A minibinder for a Catenibacterium DUF4261 domain-containing protein

The target is a DUF4261 domain-containing protein from Catenibacterium, possibly just one domain of it, and the binder has 80 residues.

Target sequence: TIETIQTDCPLFVEEVCSNIDENVVGVYMNDVIYEPSFYQTMAKMIDQDMFPIYNVIWFGLYPLENGVGAYTDGLEKLGYHEIEVSSIGEPRAVLDFIKDTALYVIMNNVIFKDGETIGLTIEQVLSIHLGESEIFDTPTFRIDDPFLTNL

Starting design: SPEVVGVNVLEDSDGSLIEFLKVLLDDGLWIVLITPREEGEKIIKELKENGYEDKLKRVKIAESREEAKEVAEEIRKAHQ

In silico complex, binder last:
Amino acid sequence: TIETIQTDCPLFVEEVCSNIDENVVGVYMNDVIYEPSFYQTMAKMIDQDMFPIYNVIWFGLYPLENGVGAYTDGLEKLGYHEIEVSSIGEPRAVLDFIKDTALYVIMNNVIFKDGETIGLTIEQVLSIHLGESEIFDTPTFRIDDPFLTNL
Amino acid sequence: SPEVVGVNVLEDSDGSLIEFLKVLLDDGLWIVLITPREEGEKIIKELKENGYEDKLKRVKIAESREEAKEVAEEIRKAHQ
């Protein structure tokens, strides 16, 4: 019998993995259908605190007059909105920031809401807004420049 | 393992692109330029003229983000 597992779990979980056999052709989660082997691999990596962020999420940069833009491509496949930041920070620091933020979202199943604030440290209070993307035809969650808040 | 990042060459990027790429290359990153191939080749030529020839092995061109992802995967497989 061919079937698709449907789950309300917002992220990859071992309980769902234990129900995957040769008859399962997909796992439906967050309005996305996943290959069973992909689902199992991701669930295992998260459980082991070893999520291979650079292999799963594409990170792109674009130069700005006095800074750098950064974006994700791949969070949507995991059931999250893509994130984007425009920053005066150094390119590697901005890349690290958006990578750490994406990892935080995945590892903690963070669902952003427009106008909410976030911070990777206790001193960091950054607003996020659903807004026009430099890269995508659809809106992304744009994060306030983390390097301006240190002024 | 190699860290691969895409760089979108937007219309309003002016003369700062080359300096931007130099910073990324100095930091050891692999770059996939997302731009038409002719434009990407001009950018690579300019990097070469700016003394970055030895780092150009870490610069690739893709004409779409989808192609860039494939290029990044090939880079990772070649250096695992």

Every structure here is computed, and every outcome is inferred from those structures rather than measured.

The binder's first strand lies along a target strand, with binder Gly6 and Asn8 making backbone hydrogen bonds to target Leu61. The binder's first helix covers a nonpolar patch around target Leu61, Pro63 and Pro91, while its fourth rests against target Trp58, Tyr71 and Asp73. Replacements always refer to the binder, and each design is compared with the parent, the best design so far.

Design 1 combines p.Val5Ile, p.Asn8Gln and p.Lys69Leu. Binder Val5 touches target Leu61 and Leu95, Asn8 hydrogen-bonds to target Leu61 and Tyr71, and Lys69 lies on target Trp58 and pairs with Asp73. In silico, affinity falls far below the parent's. No reliable pose emerges. Leucine cannot form the salt bridge and glutamine may overreach Tyr71, but their effects cannot be separated.

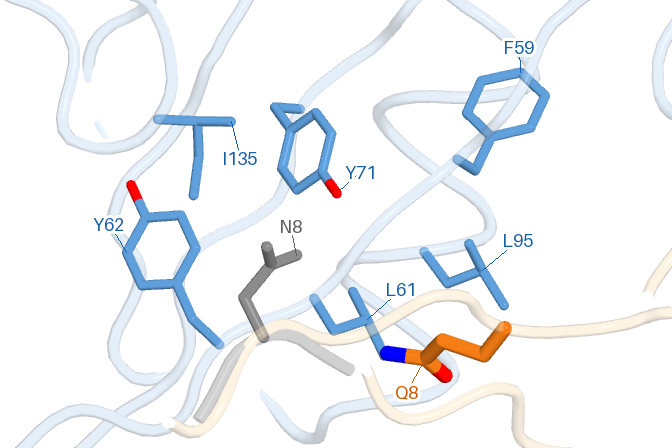
The p.Asn8Gln site near target Leu61, Tyr71 and Ile135, with the old side chain gray, the new one orange and target residues blue. These views use one predicted model apiece and draw its polar contacts as dashes; the description keeps to bonds found in a majority of the models.

Design 2 makes p.Val7Pro, p.Asn8Gln and p.Leu17Gln. Beside the hydrogen-bonding Asn8, binder Val7 grazes target Leu61 and Pro63, and Leu17 rests on that proline. This combination is flagged as probably far looser than the parent. Its placement is uncertain. Proline lacks a backbone amide hydrogen and suits strands poorly, so it may disturb the pairing with the target.

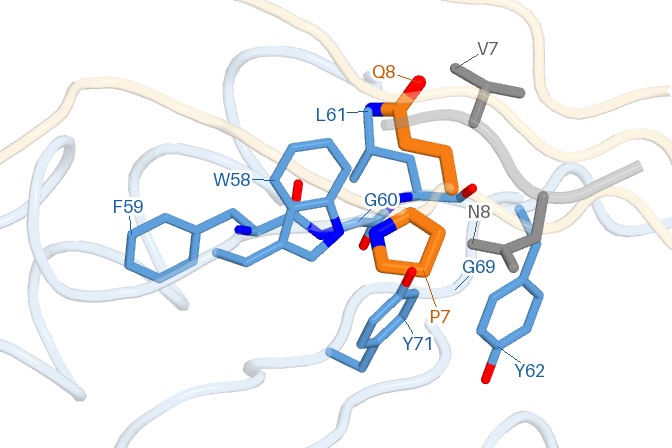
The p.Val7Pro and p.Asn8Gln sites with target Gly60, Leu61, Tyr62 and Tyr71.

Design 3 pairs p.Leu10Ile with p.Asp14Lys, both in a binder loop. Leu10 leans on target Tyr62, and Asp14 brushes target Glu65. With these replacements, the complex is predicted to form much less readily than the parent's. No dependable contacts can be read. Lysine should suit a nearby glutamate, so suspicion falls on isoleucine, whose branch near the backbone may fit the loop poorly.

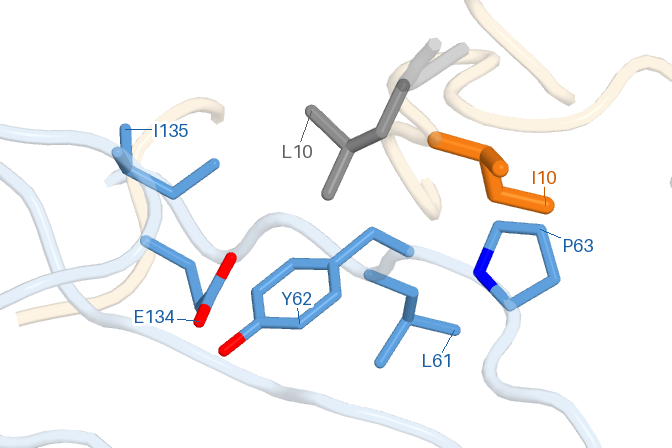
The p.Leu10Ile site with target Tyr62, Pro63 and Glu134.

Design 4 brings together p.Leu24Asn, p.Asp27Glu and p.Leu29Tyr. Binder Leu24 covers target Leu61, while Asp27 and Leu29 lie against target Arg92, the aspartate forming a salt bridge. Computed affinity drops steeply from the parent's. The binder finds no convincing position. Glutamate preserves the charge, so likelier causes are a polar asparagine on the nonpolar patch or a bulky tyrosine beside Arg92.

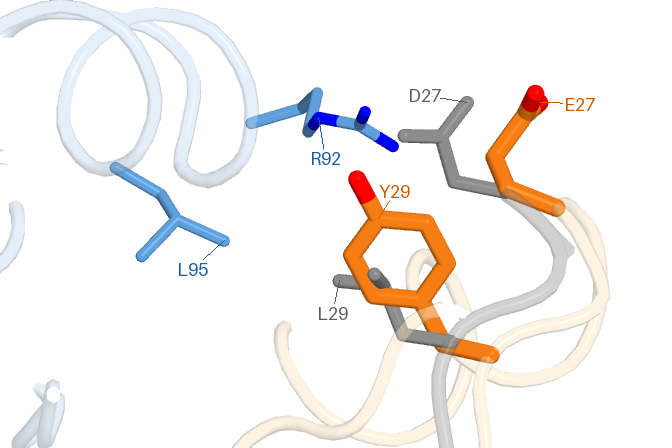
The p.Asp27Glu and p.Leu29Tyr sites with target Arg92 and Leu95.

Design 5 carries p.Leu29Ser and p.Ile34Phe. Binder Leu29 contacts target Arg92, and Ile34, in the binder's second strand, only skims target Trp58 and Tyr71. The prediction flags it as probably much looser than the parent. There is no trustworthy pose to inspect. Serine gives up nonpolar surface, and phenylalanine may crowd the binder's own core.

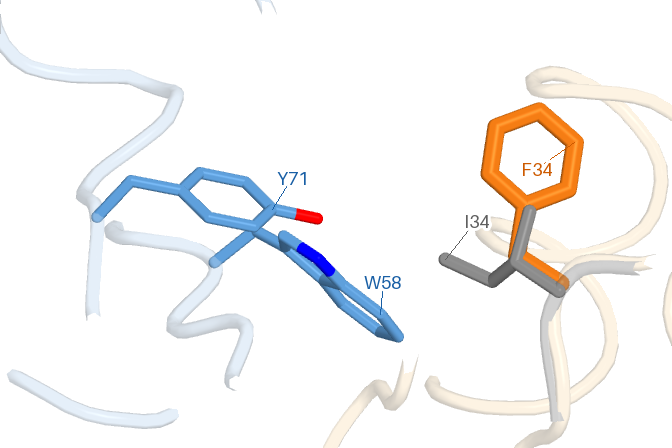
The p.Ile34Phe site with target Trp58 and Tyr71.

Design 6 combines p.Glu3His and p.Leu10Ile. Binder Glu3 forms a salt bridge with target Arg92, and Leu10 sits against target Tyr62. If the binder takes both, the complex is expected to form far less readily than the parent's. The pose is unresolved. Histidine removes the negative charge, and isoleucine recurs from design 3, so either could be responsible.

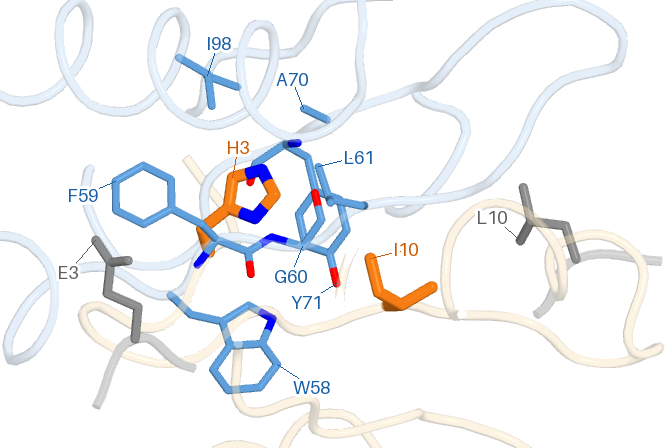
The p.Glu3His and p.Leu10Ile replacements, shown with target Trp58, Leu61, Tyr71 and Ile98.

Design 7 introduces p.Ser13Phe and p.Arg76Ile. Binder Ser13, in a loop, hardly reaches target Pro63, while Arg76, in the fourth helix, hydrogen-bonds to target Asn55. In silico, affinity improves over the parent's. Phe13 now lies on target Pro63 and Leu64, whereas Ile76 only grazes Asn55. Binder Glu3 gains a salt bridge to target Lys99, although binder Val5 and Leu17 lose contact with target Leu61 and Pro63, respectively. Covering nonpolar surface with a ring plausibly helps, but neither replacement is tested alone. Both pass into the new parent.

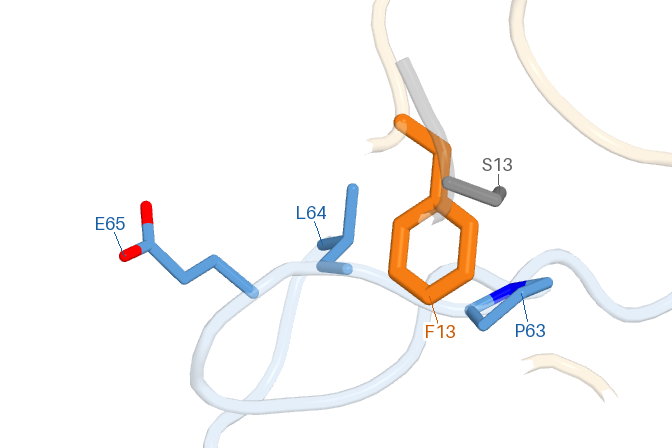
The p.Ser13Phe site with target Pro63, Leu64 and Glu65.

Design 8 makes p.Glu3Phe, p.Gly6Trp and p.Asn8Tyr. Binder Glu3 pairs with target Arg92 and Lys99, Gly6 bonds to the backbone of target Phe59 and Leu61, and Asn8 to Leu61 and Tyr71. The trio is flagged as probably far looser than the parent. No credible pose results. Three large aromatics may keep the strands apart, and phenylalanine cannot make either salt bridge.

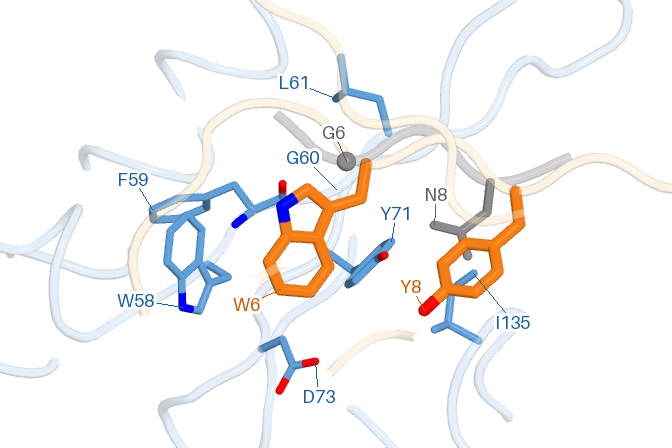
The p.Gly6Trp and p.Asn8Tyr sites with target Trp58, Phe59, Leu61 and Tyr71.

Design 9 combines p.Glu3Asp, p.Gly6Leu and p.Asp27Glu. Binder Glu3 holds its two salt bridges but lies near the like-charged target Asp96, Gly6 pairs with the target strand, and Asp27 touches target Arg92. With these replacements, the complex is predicted to form more readily than the parent's. Asp3 keeps both bridges without approaching Asp96, Leu6 retains the backbone bonds, and Glu27 still touches Arg92. Binder Val5 gains target Gly60 and Leu61, and binder Ile76 reaches target Trp58. Less repulsion and leucine's greater preference for strands may both contribute. All three are carried forward in the new parent.

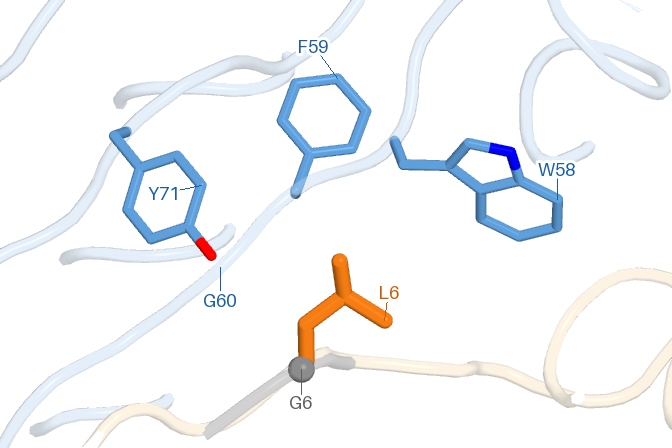
The p.Gly6Leu site with target Trp58, Phe59, Gly60 and Tyr71.

Design 10 pairs p.Asn8Leu with p.Ile76Trp. Binder Asn8 hydrogen-bonds to target Leu61 and Tyr71 and touches Ile135, while Ile76 sits against target Tyr54 and Trp58. Modelled affinity declines sharply relative to the parent. The placement is unreliable. Leucine resembles asparagine in size but has no side-chain hydrogen bonding to offer Tyr71, and tryptophan may be too large at position 76.

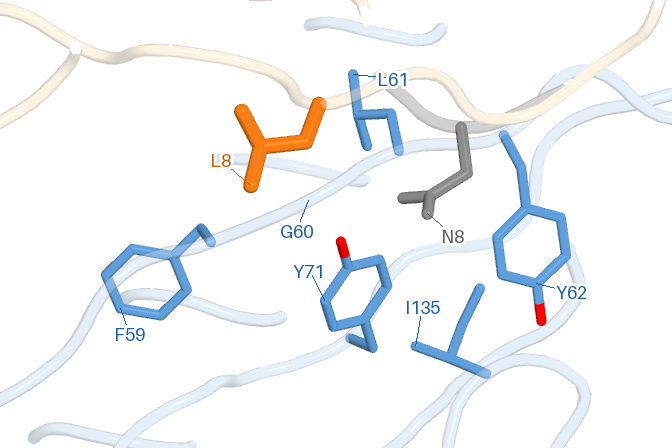
The p.Asn8Leu site with target Leu61, Tyr62, Tyr71 and Ile135.

Design 11 carries p.Asp3Asn, p.Phe20Asn and p.Arg65Ile. Binder Asp3 pairs with target Arg92 and Lys99. Binder Phe20 covers target Leu61, Pro63, Val68 and Pro91, and binder Arg65 bridges to target Asp73 amid Tyr71, Ile135 and Phe136. This design is flagged as probably much looser than the parent. It docks differently, with Asn3 at target Met29 and Lys77, Asn20 at target Asn19 and Asp21, and Ile65 without a stable partner. Removing three anchors together probably undoes the original fit.

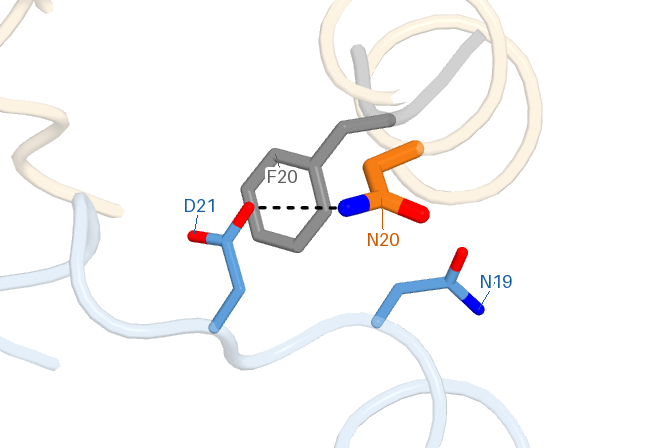
An overlay of the p.Phe20Asn site with target Asn19 and Asp21.

Design 12 makes p.Phe13Asp and p.Phe20Ile. The two binder rings flank target Pro63, with Phe13 also on target Leu64 and Phe20 on Leu61, Val68 and Pro91. If both are replaced, the complex is expected to form far less readily than the parent's. The pose shifts, neither new residue holds a contact, and binder Asp3 loses its salt bridges. Aspartate suits a nonpolar patch poorly, and isoleucine may lack the ring's reach.

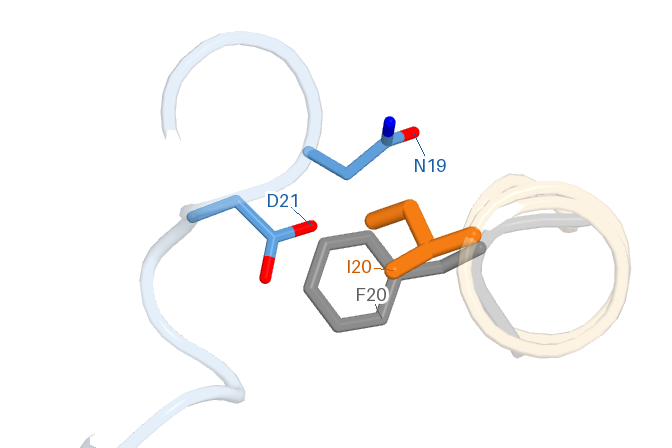
An overlay of the p.Phe20Ile site with target Asn19 and Asp21.

Design 13 introduces p.Ala72Pro and p.Gln80Gly. Binder Ala72, in the fourth helix, touches target Trp58, and the terminal Gln80 hydrogen-bonds to target Tyr54. In silico, affinity declines relative to the parent. The binder shifts, Pro72 has no lasting contact, and Gly80 just brushes target Val25. Binder Val4 and Leu6 meet target Trp58 as Ile76 leaves it. Proline may distort the helix, while glycine forfeits the side-chain hydrogen bond.

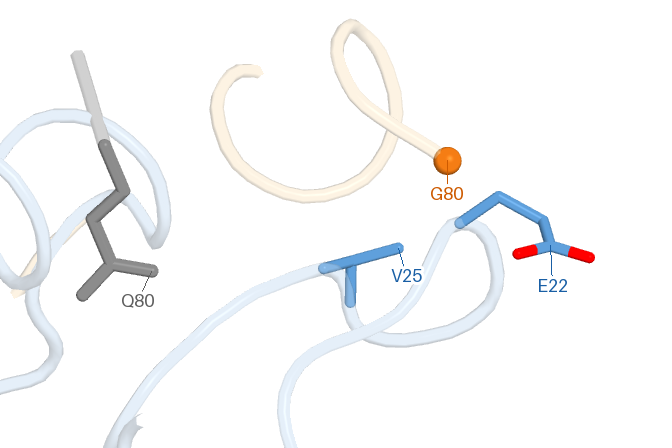
An overlay of the p.Gln80Gly site with target Glu22 and Val25.

Design 14 combines p.Leu10Val, p.Arg65Val and p.Glu73Arg. Binder Leu10 touches target Tyr62 and Glu134, binder Arg65 pairs with target Asp73, and binder Glu73 lies on target Trp58. These are flagged as probably far looser than the parent. Arg73 keeps the Trp58 contact, but Val10 loses its partners and Val65 barely reaches Asp73. Binder Asn8 also loses its backbone bond to target Leu61. Both valines appear too short, and position 65 loses its charge.

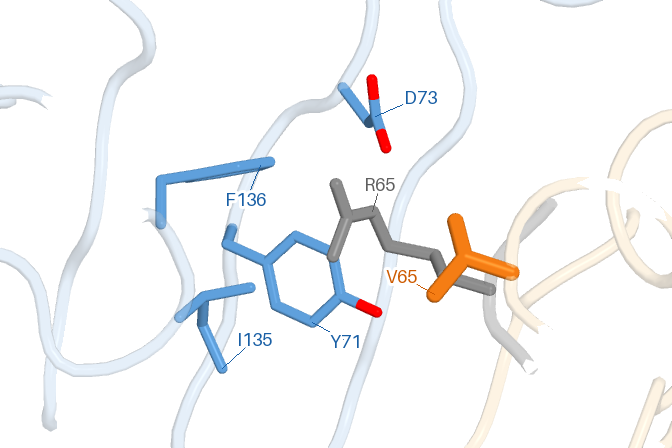
The p.Arg65Val site with target Tyr71, Asp73, Ile135 and Phe136.

Design 15 makes p.Leu10Gly, p.Asp12Asn and p.Leu24Ile. Binder Leu10 meets target Tyr62 and Glu134, Asp12 has no regular partner, and Leu24 covers target Leu61 and Pro91. With these replacements, the complex is predicted to form much less readily than the parent's. The pose moves, none of the three holds a contact, and binder Asp3 loses both salt bridges. Leucine's shape may matter at positions 10 and 24, since glycine has no side chain and isoleucine branches earlier.

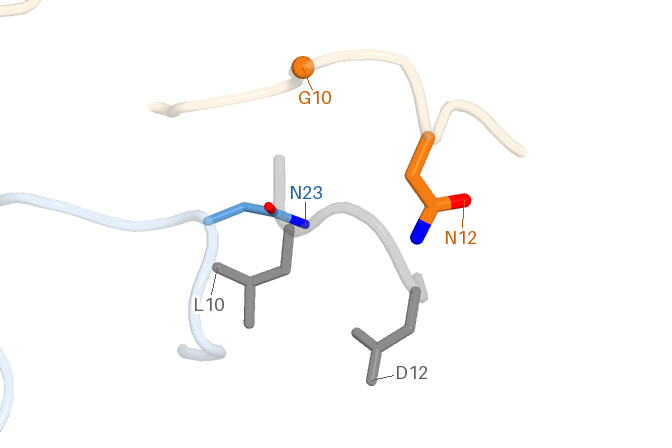
An overlay of the p.Leu10Gly and p.Asp12Asn sites with target Asn23.

Design 16 carries p.Leu6Met, p.Phe20Gln and p.Arg65Phe. Binder Leu6 pairs with target Phe59 and Leu61, Phe20 covers the patch around target Pro63, and Arg65 bridges to target Asp73. Computed affinity falls far below the parent's. The binder relocates, with Met6 bonding to the backbone of target Val25 and Gly26, Gln20 to target Asn19 and Asp21, and Phe65 touching Val25. As in design 11, losing both the ring and the charge probably releases the original site.

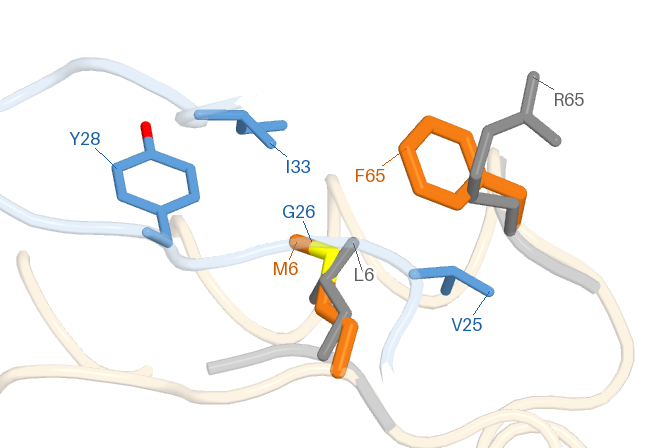
An overlay of the p.Leu6Met and p.Arg65Phe sites with target Val25, Gly26, Tyr28 and Ile33.

Design 17 pairs p.Phe13Trp with p.Ile34Leu. Binder Phe13 rests on target Pro63 and Leu64, and Ile34 skims target Tyr71. The pair is flagged as probably much looser than the parent. No firm pose emerges, and the contacts do not explain why such conservative changes cost so much. Tryptophan may be too bulky, or the binder's strand may depend on isoleucine.

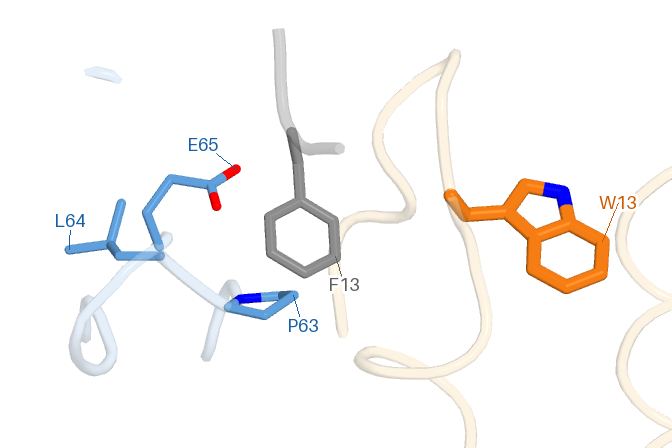
The p.Phe13Trp site with target Pro63, Leu64 and Glu65.

The best overall is design 9, which carries p.Glu3Asp, p.Gly6Leu, p.Ser13Phe, p.Asp27Glu and p.Arg76Ile. It is predicted to bind far better than the starting design, with a confidently modelled interface.

Final design: SPDVVLVNVLEDFDGSLIEFLKVLLDEGLWIVLITPREEGEKIIKELKENGYEDKLKRVKIAESREEAKEVAEEIIKAHQ

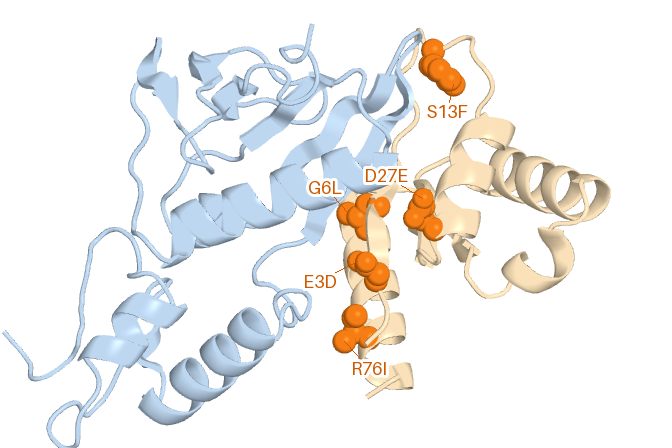
The final complex, with the target pale blue, the binder pale orange and side chains that differ from the start as orange spheres.

The predictions favor a binder strand paired with target Phe59 and Leu61, with leucine at binder position 6 and asparagine at 8 to reach target Tyr71. They favor nonpolar cover from binder Val5, Leu10, Phe13, Phe20 and Leu24 across target Leu61 to Leu64, Pro91 and Leu95, and from binder Ala72 and Ile76 on target Trp58. Charges should be complementary, with binder Asp3 facing target Arg92 and Lys99, and binder Arg65 and Lys69 facing target Asp73.

Because replacements come in groups, individual preferences remain inferences. The predictions argue against proline in the pairing strand or fourth helix, several bulky aromatics along that strand, polar residues on the nonpolar patch, and removal of the salt-bridging charges. Every design that alters binder Asn8, Leu10, Phe20, Leu24 or Arg65 is predicted to fare much worse, even when the new side chain is chemically similar.